A site that mixes oily side chains with positive charges asks two things of a partner: to cover nonpolar surface, and to do so without stranding a charged group away from water. The TetR family transcriptional regulator C-terminal domain-containing protein from Morganella poses this problem across its helices and neighbouring loops.

The target sequence is: MKVIRHYDRCFSHLLDKCLSDTTLPPPERLLTFCSITKSGMEKYHWQRGCLIGNLGQEVISLPAGYCKLLNDIITGWQKKVENCLLEAQAQNLISGNIDCRQMAVFFWAGWEGAIMRAKLTRSSEPLDLFITIFMKQLLADKI

The starting design, a 73-residue minibinder, is: MSFRERVREVIRRLEEILGSEVEIIFGFMDDDGVLQVLALDENSDESYAVELDEDGELHVERLTMDEFLEEWI

All structures and effects on binding described here are computed predictions, not laboratory measurements. At the start, the binder's strands meet target V3, H6, Y7 and the loop around R48, while its second helix lies against target C10 and Y44. Each mutant is made from the working design, the best binder so far, and compared with it.

The first mutant pairs F68A and E71D in the second helix, where F68 rests on target C10 and E71 forms a salt bridge with target K43 and a backbone hydrogen bond to R48. The predicted hold on the target is far looser. No reliable pose emerges. Losing the ring or shortening the acid's reach could be responsible, but the two cannot be separated.

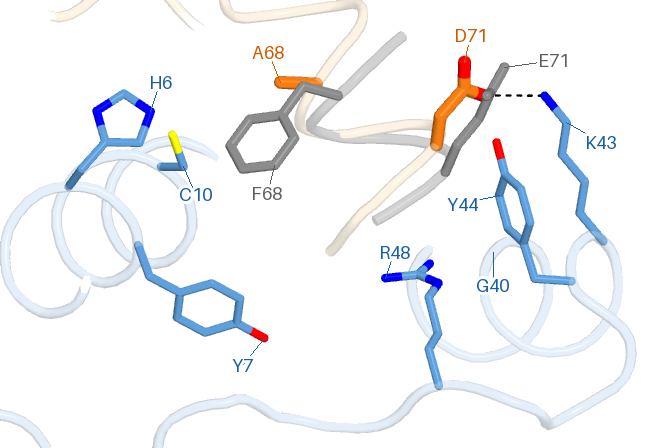
E71D and F68A near target C10, K43 and R48, with old side chains in gray, new ones in orange and target residues in blue. In every panel, a dashed line is a polar contact in that particular model; the discussion ignores those that don't recur across predictions.

E70R reverses a charge on the same helix, at a position that only grazes target I36 and G40. With this mutation, the complex is expected to be about as stable as before. Arginine stays just as peripheral, which probably explains the tolerance, although binder W72 gains a backbone hydrogen bond to target Y7. E70 is retained.

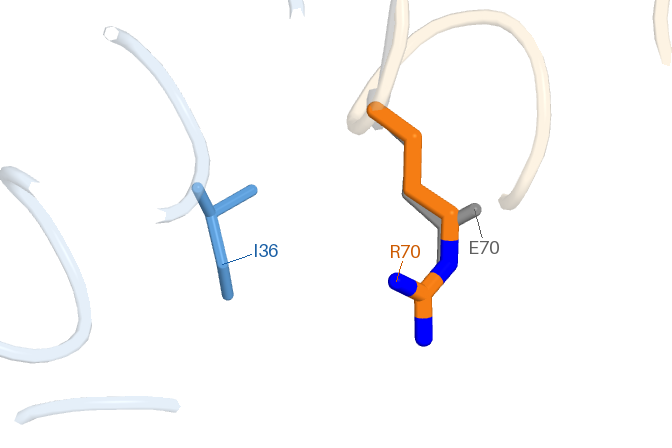
E70R beside target I36.

L69E puts an acid in place of a second-helix leucine that leans on target C10. This variant is predicted to bind far more tightly than the working design. The glutamate lies against target H13 and L14, hydrogen bonds to H13 and forms a salt bridge with K17. Binder D66 also pairs with that lysine, and binder S47 and F68 engage target H6, while binder I25 leaves target Y7. Glutamate seems to suit this boundary, offering methylene groups to the nonpolar surface and a carboxylate to the basic edge. The mutation is carried forward.

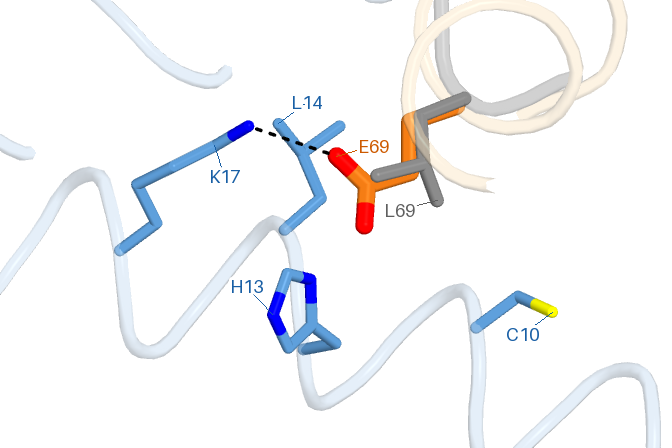
L69E with target C10, H13, L14 and K17.

D45E lengthens a third-strand acid that pairs with target K2. The modelled hold is neither tighter nor looser. The glutamate pairs with target R9 instead, apparently trading one salt bridge for another of similar worth, and D45 stays.

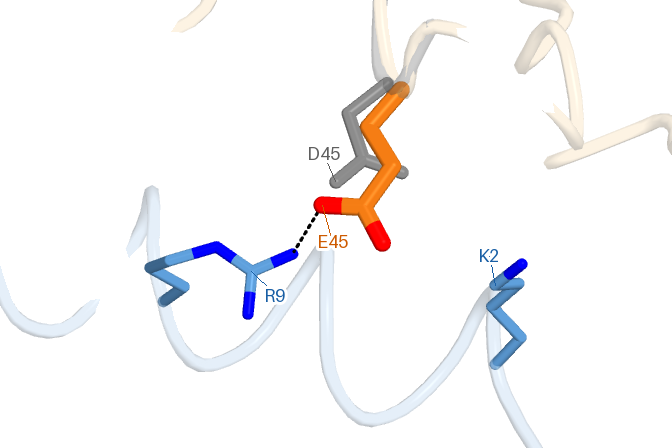
D45E with target K2 and R9.

The next mutant combines L40Q in the second strand with F68L in the second helix. L40 covers target K2, V3 and H6, and F68 covers target H6, Y7 and C10. If the binder acquires both, the complex is predicted to be far less stable. Its arrangement becomes too uncertain to read contacts from. A polar amide and a smaller hydrophobe plausibly weaken the shared cover around target H6, though either might dominate.

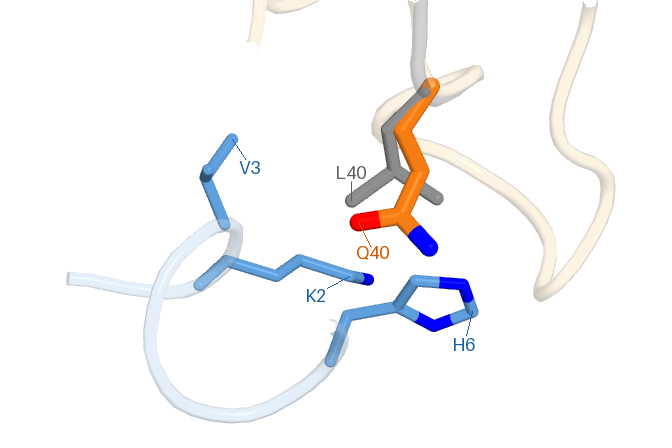
L40Q laid onto the earlier design's pose, with target K2, V3 and H6.

F3L alters a first-helix residue that has no lasting contact with the target. The variant is computed to bind about as tightly as the working design. Leucine also stays clear of the interface, the likely reason it matters little, and it is not adopted.

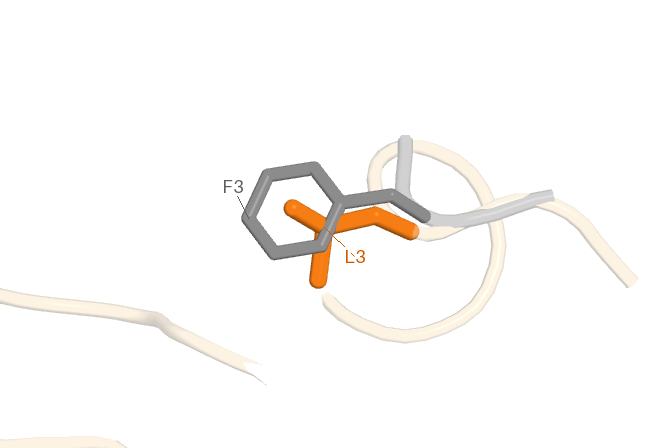
F3L, with no target residue close enough to be drawn.

F28Y and E71R come together. First-strand F28 lies against target Y44, Q47 and R48, while E71 pairs with target K43 and makes a backbone hydrogen bond to R48. The predicted grip is essentially unchanged. Y28 hydrogen bonds to target R48 but leaves Y44. R71 gives up the salt bridge and hydrogen bonds to target Y44, from which binder W72 withdraws. Gains and losses may cancel, and the working design stands.

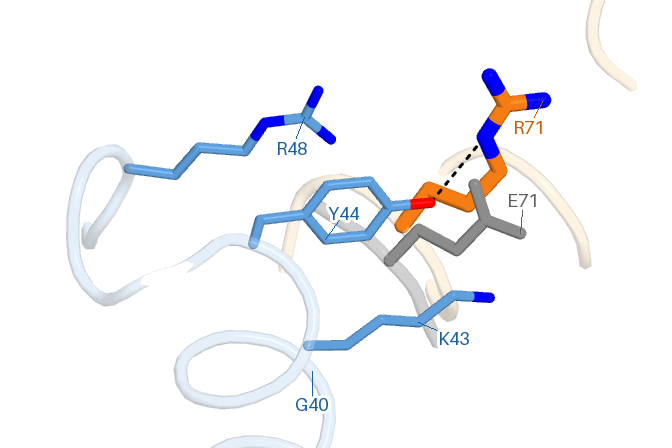
E71R with target G40, K43, Y44 and R48.

E70I returns to the helical position that skims target I36 and G40. With isoleucine there, the complex is expected to be far less stable. No dependable pose is found. Since arginine is tolerated, loss of the acid is an unlikely cause; a side chain branched at its beta carbon may sit poorly in this helix.

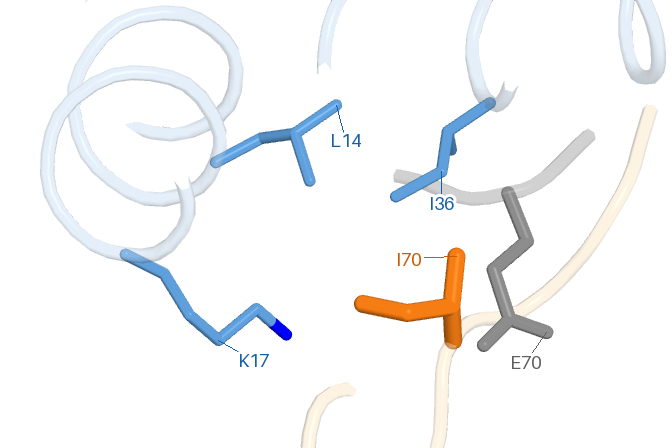
E70I laid onto the earlier design's pose, with target L14, K17 and I36.

Another mutant joins D45E, at the partner of target K2, with H59T, at a fourth-strand position lacking steady target contact. Its predicted affinity is about that of the working design. E45 again turns to target R9 and T59 stays off the interface, consistent with an even exchange of salt bridges. Neither is kept.

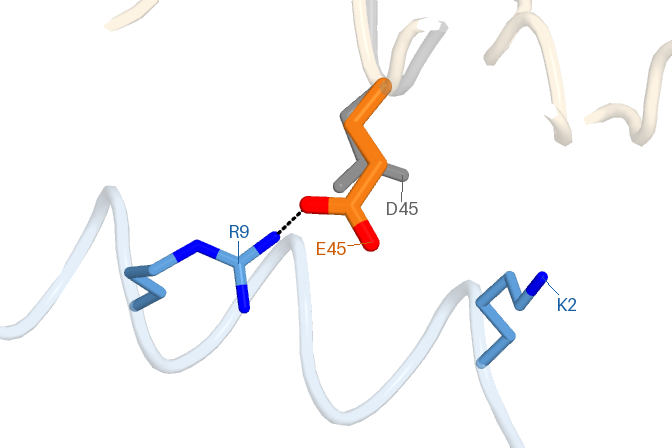
D45E near target K2 and R9.

F26I and F68V replace two rings with branched aliphatic groups. First-strand F26 spans target Y7, R48, G49, C50 and L51, and F68 meets target H6, Y7 and C10. The computed hold is looser. I26 retains only target L51, and V68 only target C10, while binder W72 no longer rests on target R48. Reduced coverage is a reasonable explanation, but the pair does not show which loss matters.

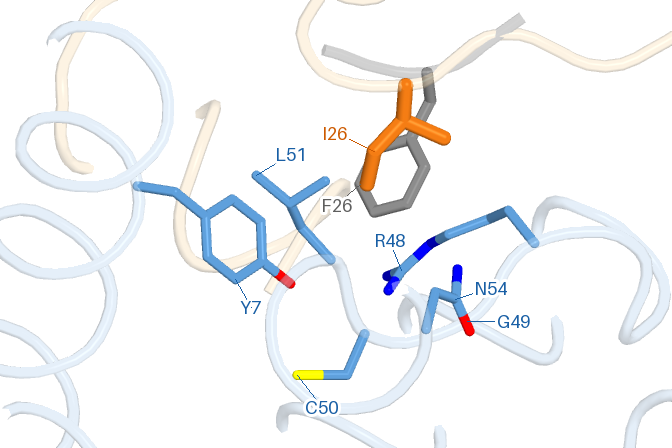
F26I with target Y7, R48, G49, C50, L51 and N54.

D31Y changes a loop acid paired with target R122, and its companion E70M changes the helical residue at the fringe of target I36 and G40. Given both, the modelled complex is about as stable as before. Y31 lies along target H45, Q47 and R122 and hydrogen bonds to the arginine, perhaps repaying the lost salt bridge. M70 settles on target I36, and its apparent tolerance fits the idea that branching is the difficulty with isoleucine. Neither mutation is carried forward.

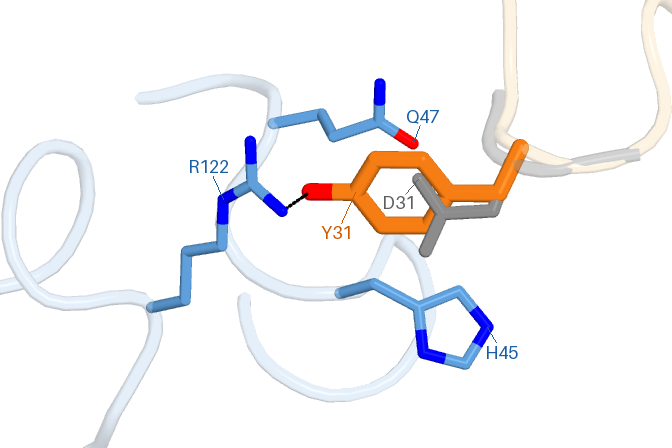
D31Y with target H45, Q47 and R122.

F26Q and F28Y make the first strand more polar, where F26 covers target Y7 and the stretch from R48 to L51, and F28 meets target Y44, Q47 and R48. This variant is predicted to bind more tightly than the working design. Q26 touches only target L51, Y28 keeps target Q47 and R48 and hydrogen bonds to the latter, and binder E71 shifts from target K43 to Y44. Polar groups may suit this polar loop, but F28Y brings no net gain alongside E71R, so its hydrogen bond cannot take sole credit. Both mutations enter the working design.

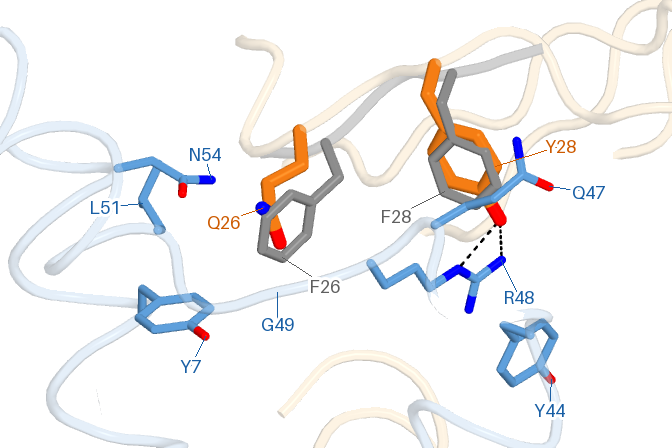
F26Q and F28Y with target Y7, Y44, Q47, R48 and L51.

E71M removes the charge from a helical residue that now rests on target Y44 and makes a backbone hydrogen bond to R48. The predicted hold loosens. Methionine preserves both contacts, although binder S47 loses its hydrogen bond to target H6. The local contacts do not explain the result.

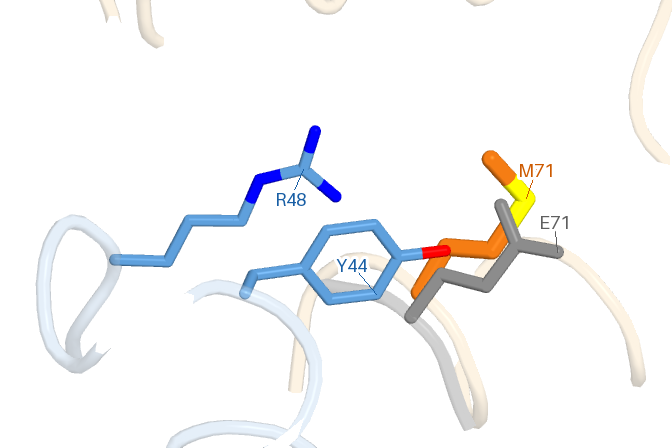
E71M with target Y44 and R48.

E42L and E61R replace two acids. E42, in a loop, makes a backbone hydrogen bond to target K2, and fourth-strand E61 has no persistent target contact. Once the binder acquires the pair, the complex is expected to be more stable. L42 keeps the backbone bond and R61 remains off the interface, so the contacts offer no explanation. A change in overall charge or in the binder's own conformational preferences is possible. Both mutations are carried forward.

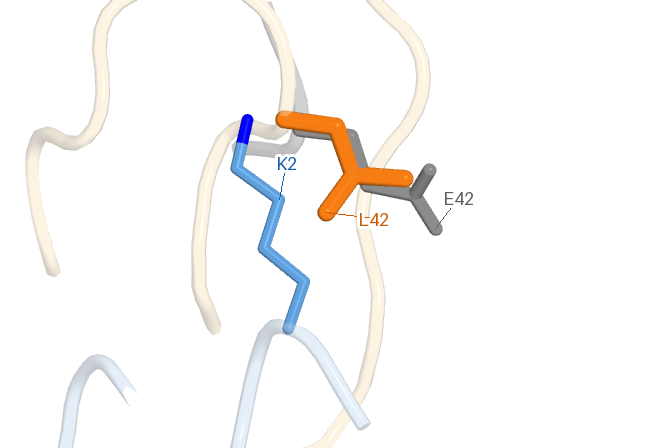
E42L beside target K2.

D66Y and E69L replace the second-helix acids that pair with target K17. E69 also lies against target H13 and L14, hydrogen bonding to the histidine and to the leucine's backbone. The variant is computed to bind far less tightly than the working design. Y66 finds no steady partner, and L69 makes only nonpolar contact with target C10 and L14. Loss of the polar network is the likely cause, mirroring the result of L69E.

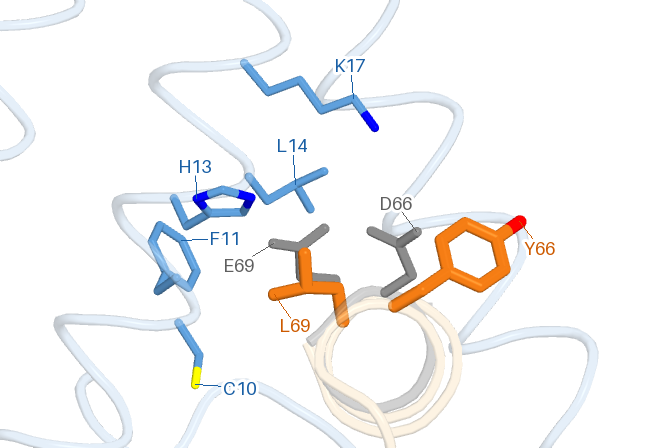
E69L and D66Y with target C10, F11, H13, L14 and K17.

E23Y and I25F place rings at two first-strand positions that touch target V3. The modelled hold is far looser. Both rings still meet that valine, and F25 also reaches target H6 and Y7, but binder E69 loses its hydrogen bond to the backbone of target L14. The added bulk may shift the binder's seating, though the contacts account poorly for so large a loss.

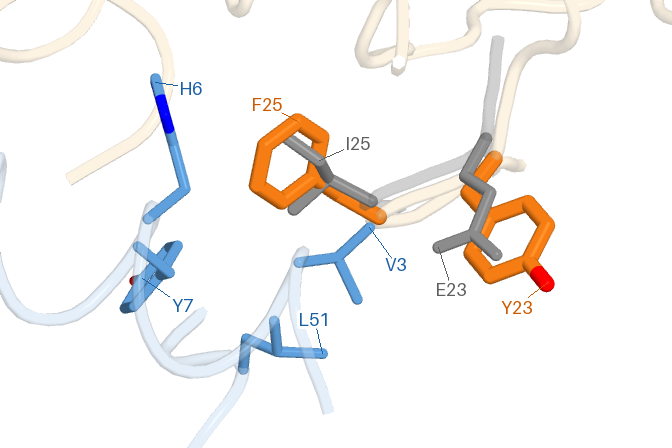
I25F and E23Y with target V3, H6, Y7 and L51.

Q26I alters the strand residue on target L51, while E69F alters the helical acid engaged with target H13, L14 and K17. With these mutations, the complex is predicted to be far less stable. I26 keeps its contact and F69 still covers target H13 and L14, but the glutamate's hydrogen bonds and salt bridge vanish. New hydrogen bonds from binder D31 and Q36 to target Q47 and R48 evidently do not compensate. The other results at position 69 point to the missing carboxylate, although I26 may contribute.

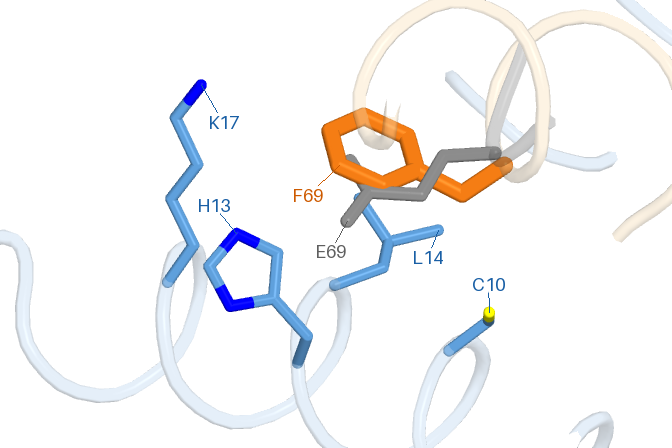
E69F with target C10, H13, L14 and K17.

D31T changes the loop partner of target R122, and L40A shortens the strand leucine covering target K2, V3 and H6. This variant is expected to bind far less tightly than the working design. Both new residues only brush the target. Binder L42 and D45 release target K2, with D45 turning to target R9, and binder F68 leaves target H6. L40 may therefore brace its neighbours, an inference consistent with the mutant containing L40Q, though it is never changed alone.

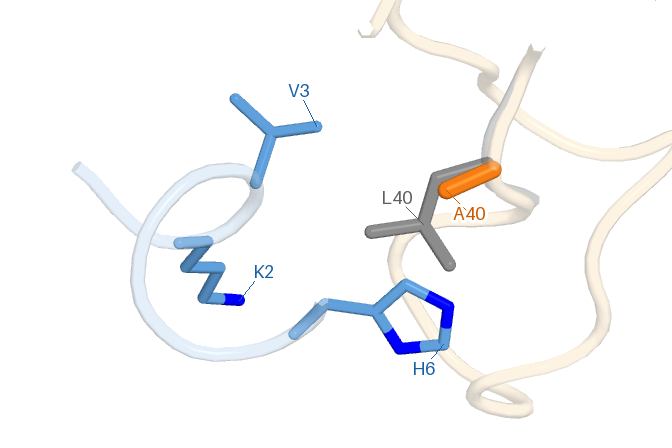
L40A with target K2, V3 and H6.

The best design overall carries F26Q, F28Y, E42L, E61R and L69E. Its interface is modelled with confidence, and it is predicted to bind far more tightly than the starting design.

Its sequence is: MSFRERVREVIRRLEEILGSEVEIIQGYMDDDGVLQVLALDLNSDESYAVELDEDGELHVRRLTMDEFEEEWI

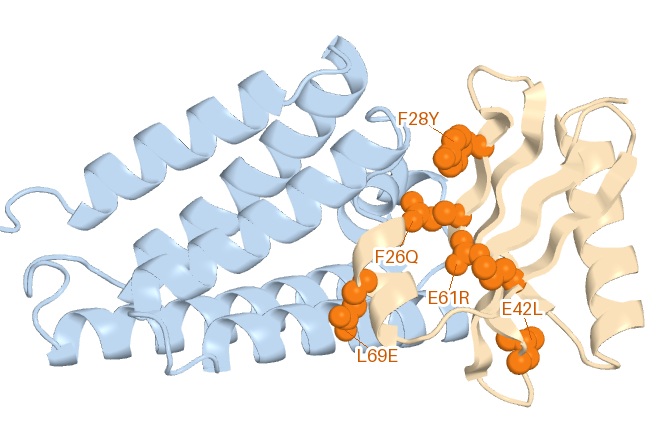
The whole final complex, with the target in pale blue, the binder in pale orange and the side chains that differ from the start as orange spheres.

Against this target, the predictions most clearly favor a glutamate at binder position 69, facing target H13, L14 and K17, with binder D66 sharing the lysine. They also favor keeping binder L40 and F68 as substantial nonpolar cover over target V3, H6, Y7 and C10, and placing the more polar Q26 and Y28 against the target's Q47 to L51 stretch, although this evidence comes from paired mutations. On the binder, glutamate is preferred to methionine at 71, and L42 with R61 is favored for reasons the contacts leave open.

The predictions tolerate either acid at binder position 45 and long, flexible side chains at 70. They disfavor isoleucine at 70, hydrophobic residues at 69, rings at 23 and 25 together, and the combinations that shrink F68 or make position 40 small or polar. What they reward appears to be a match of chemistry more than extra contact, with nonpolar groups over the target helix's nonpolar face and carboxylates at its basic edge.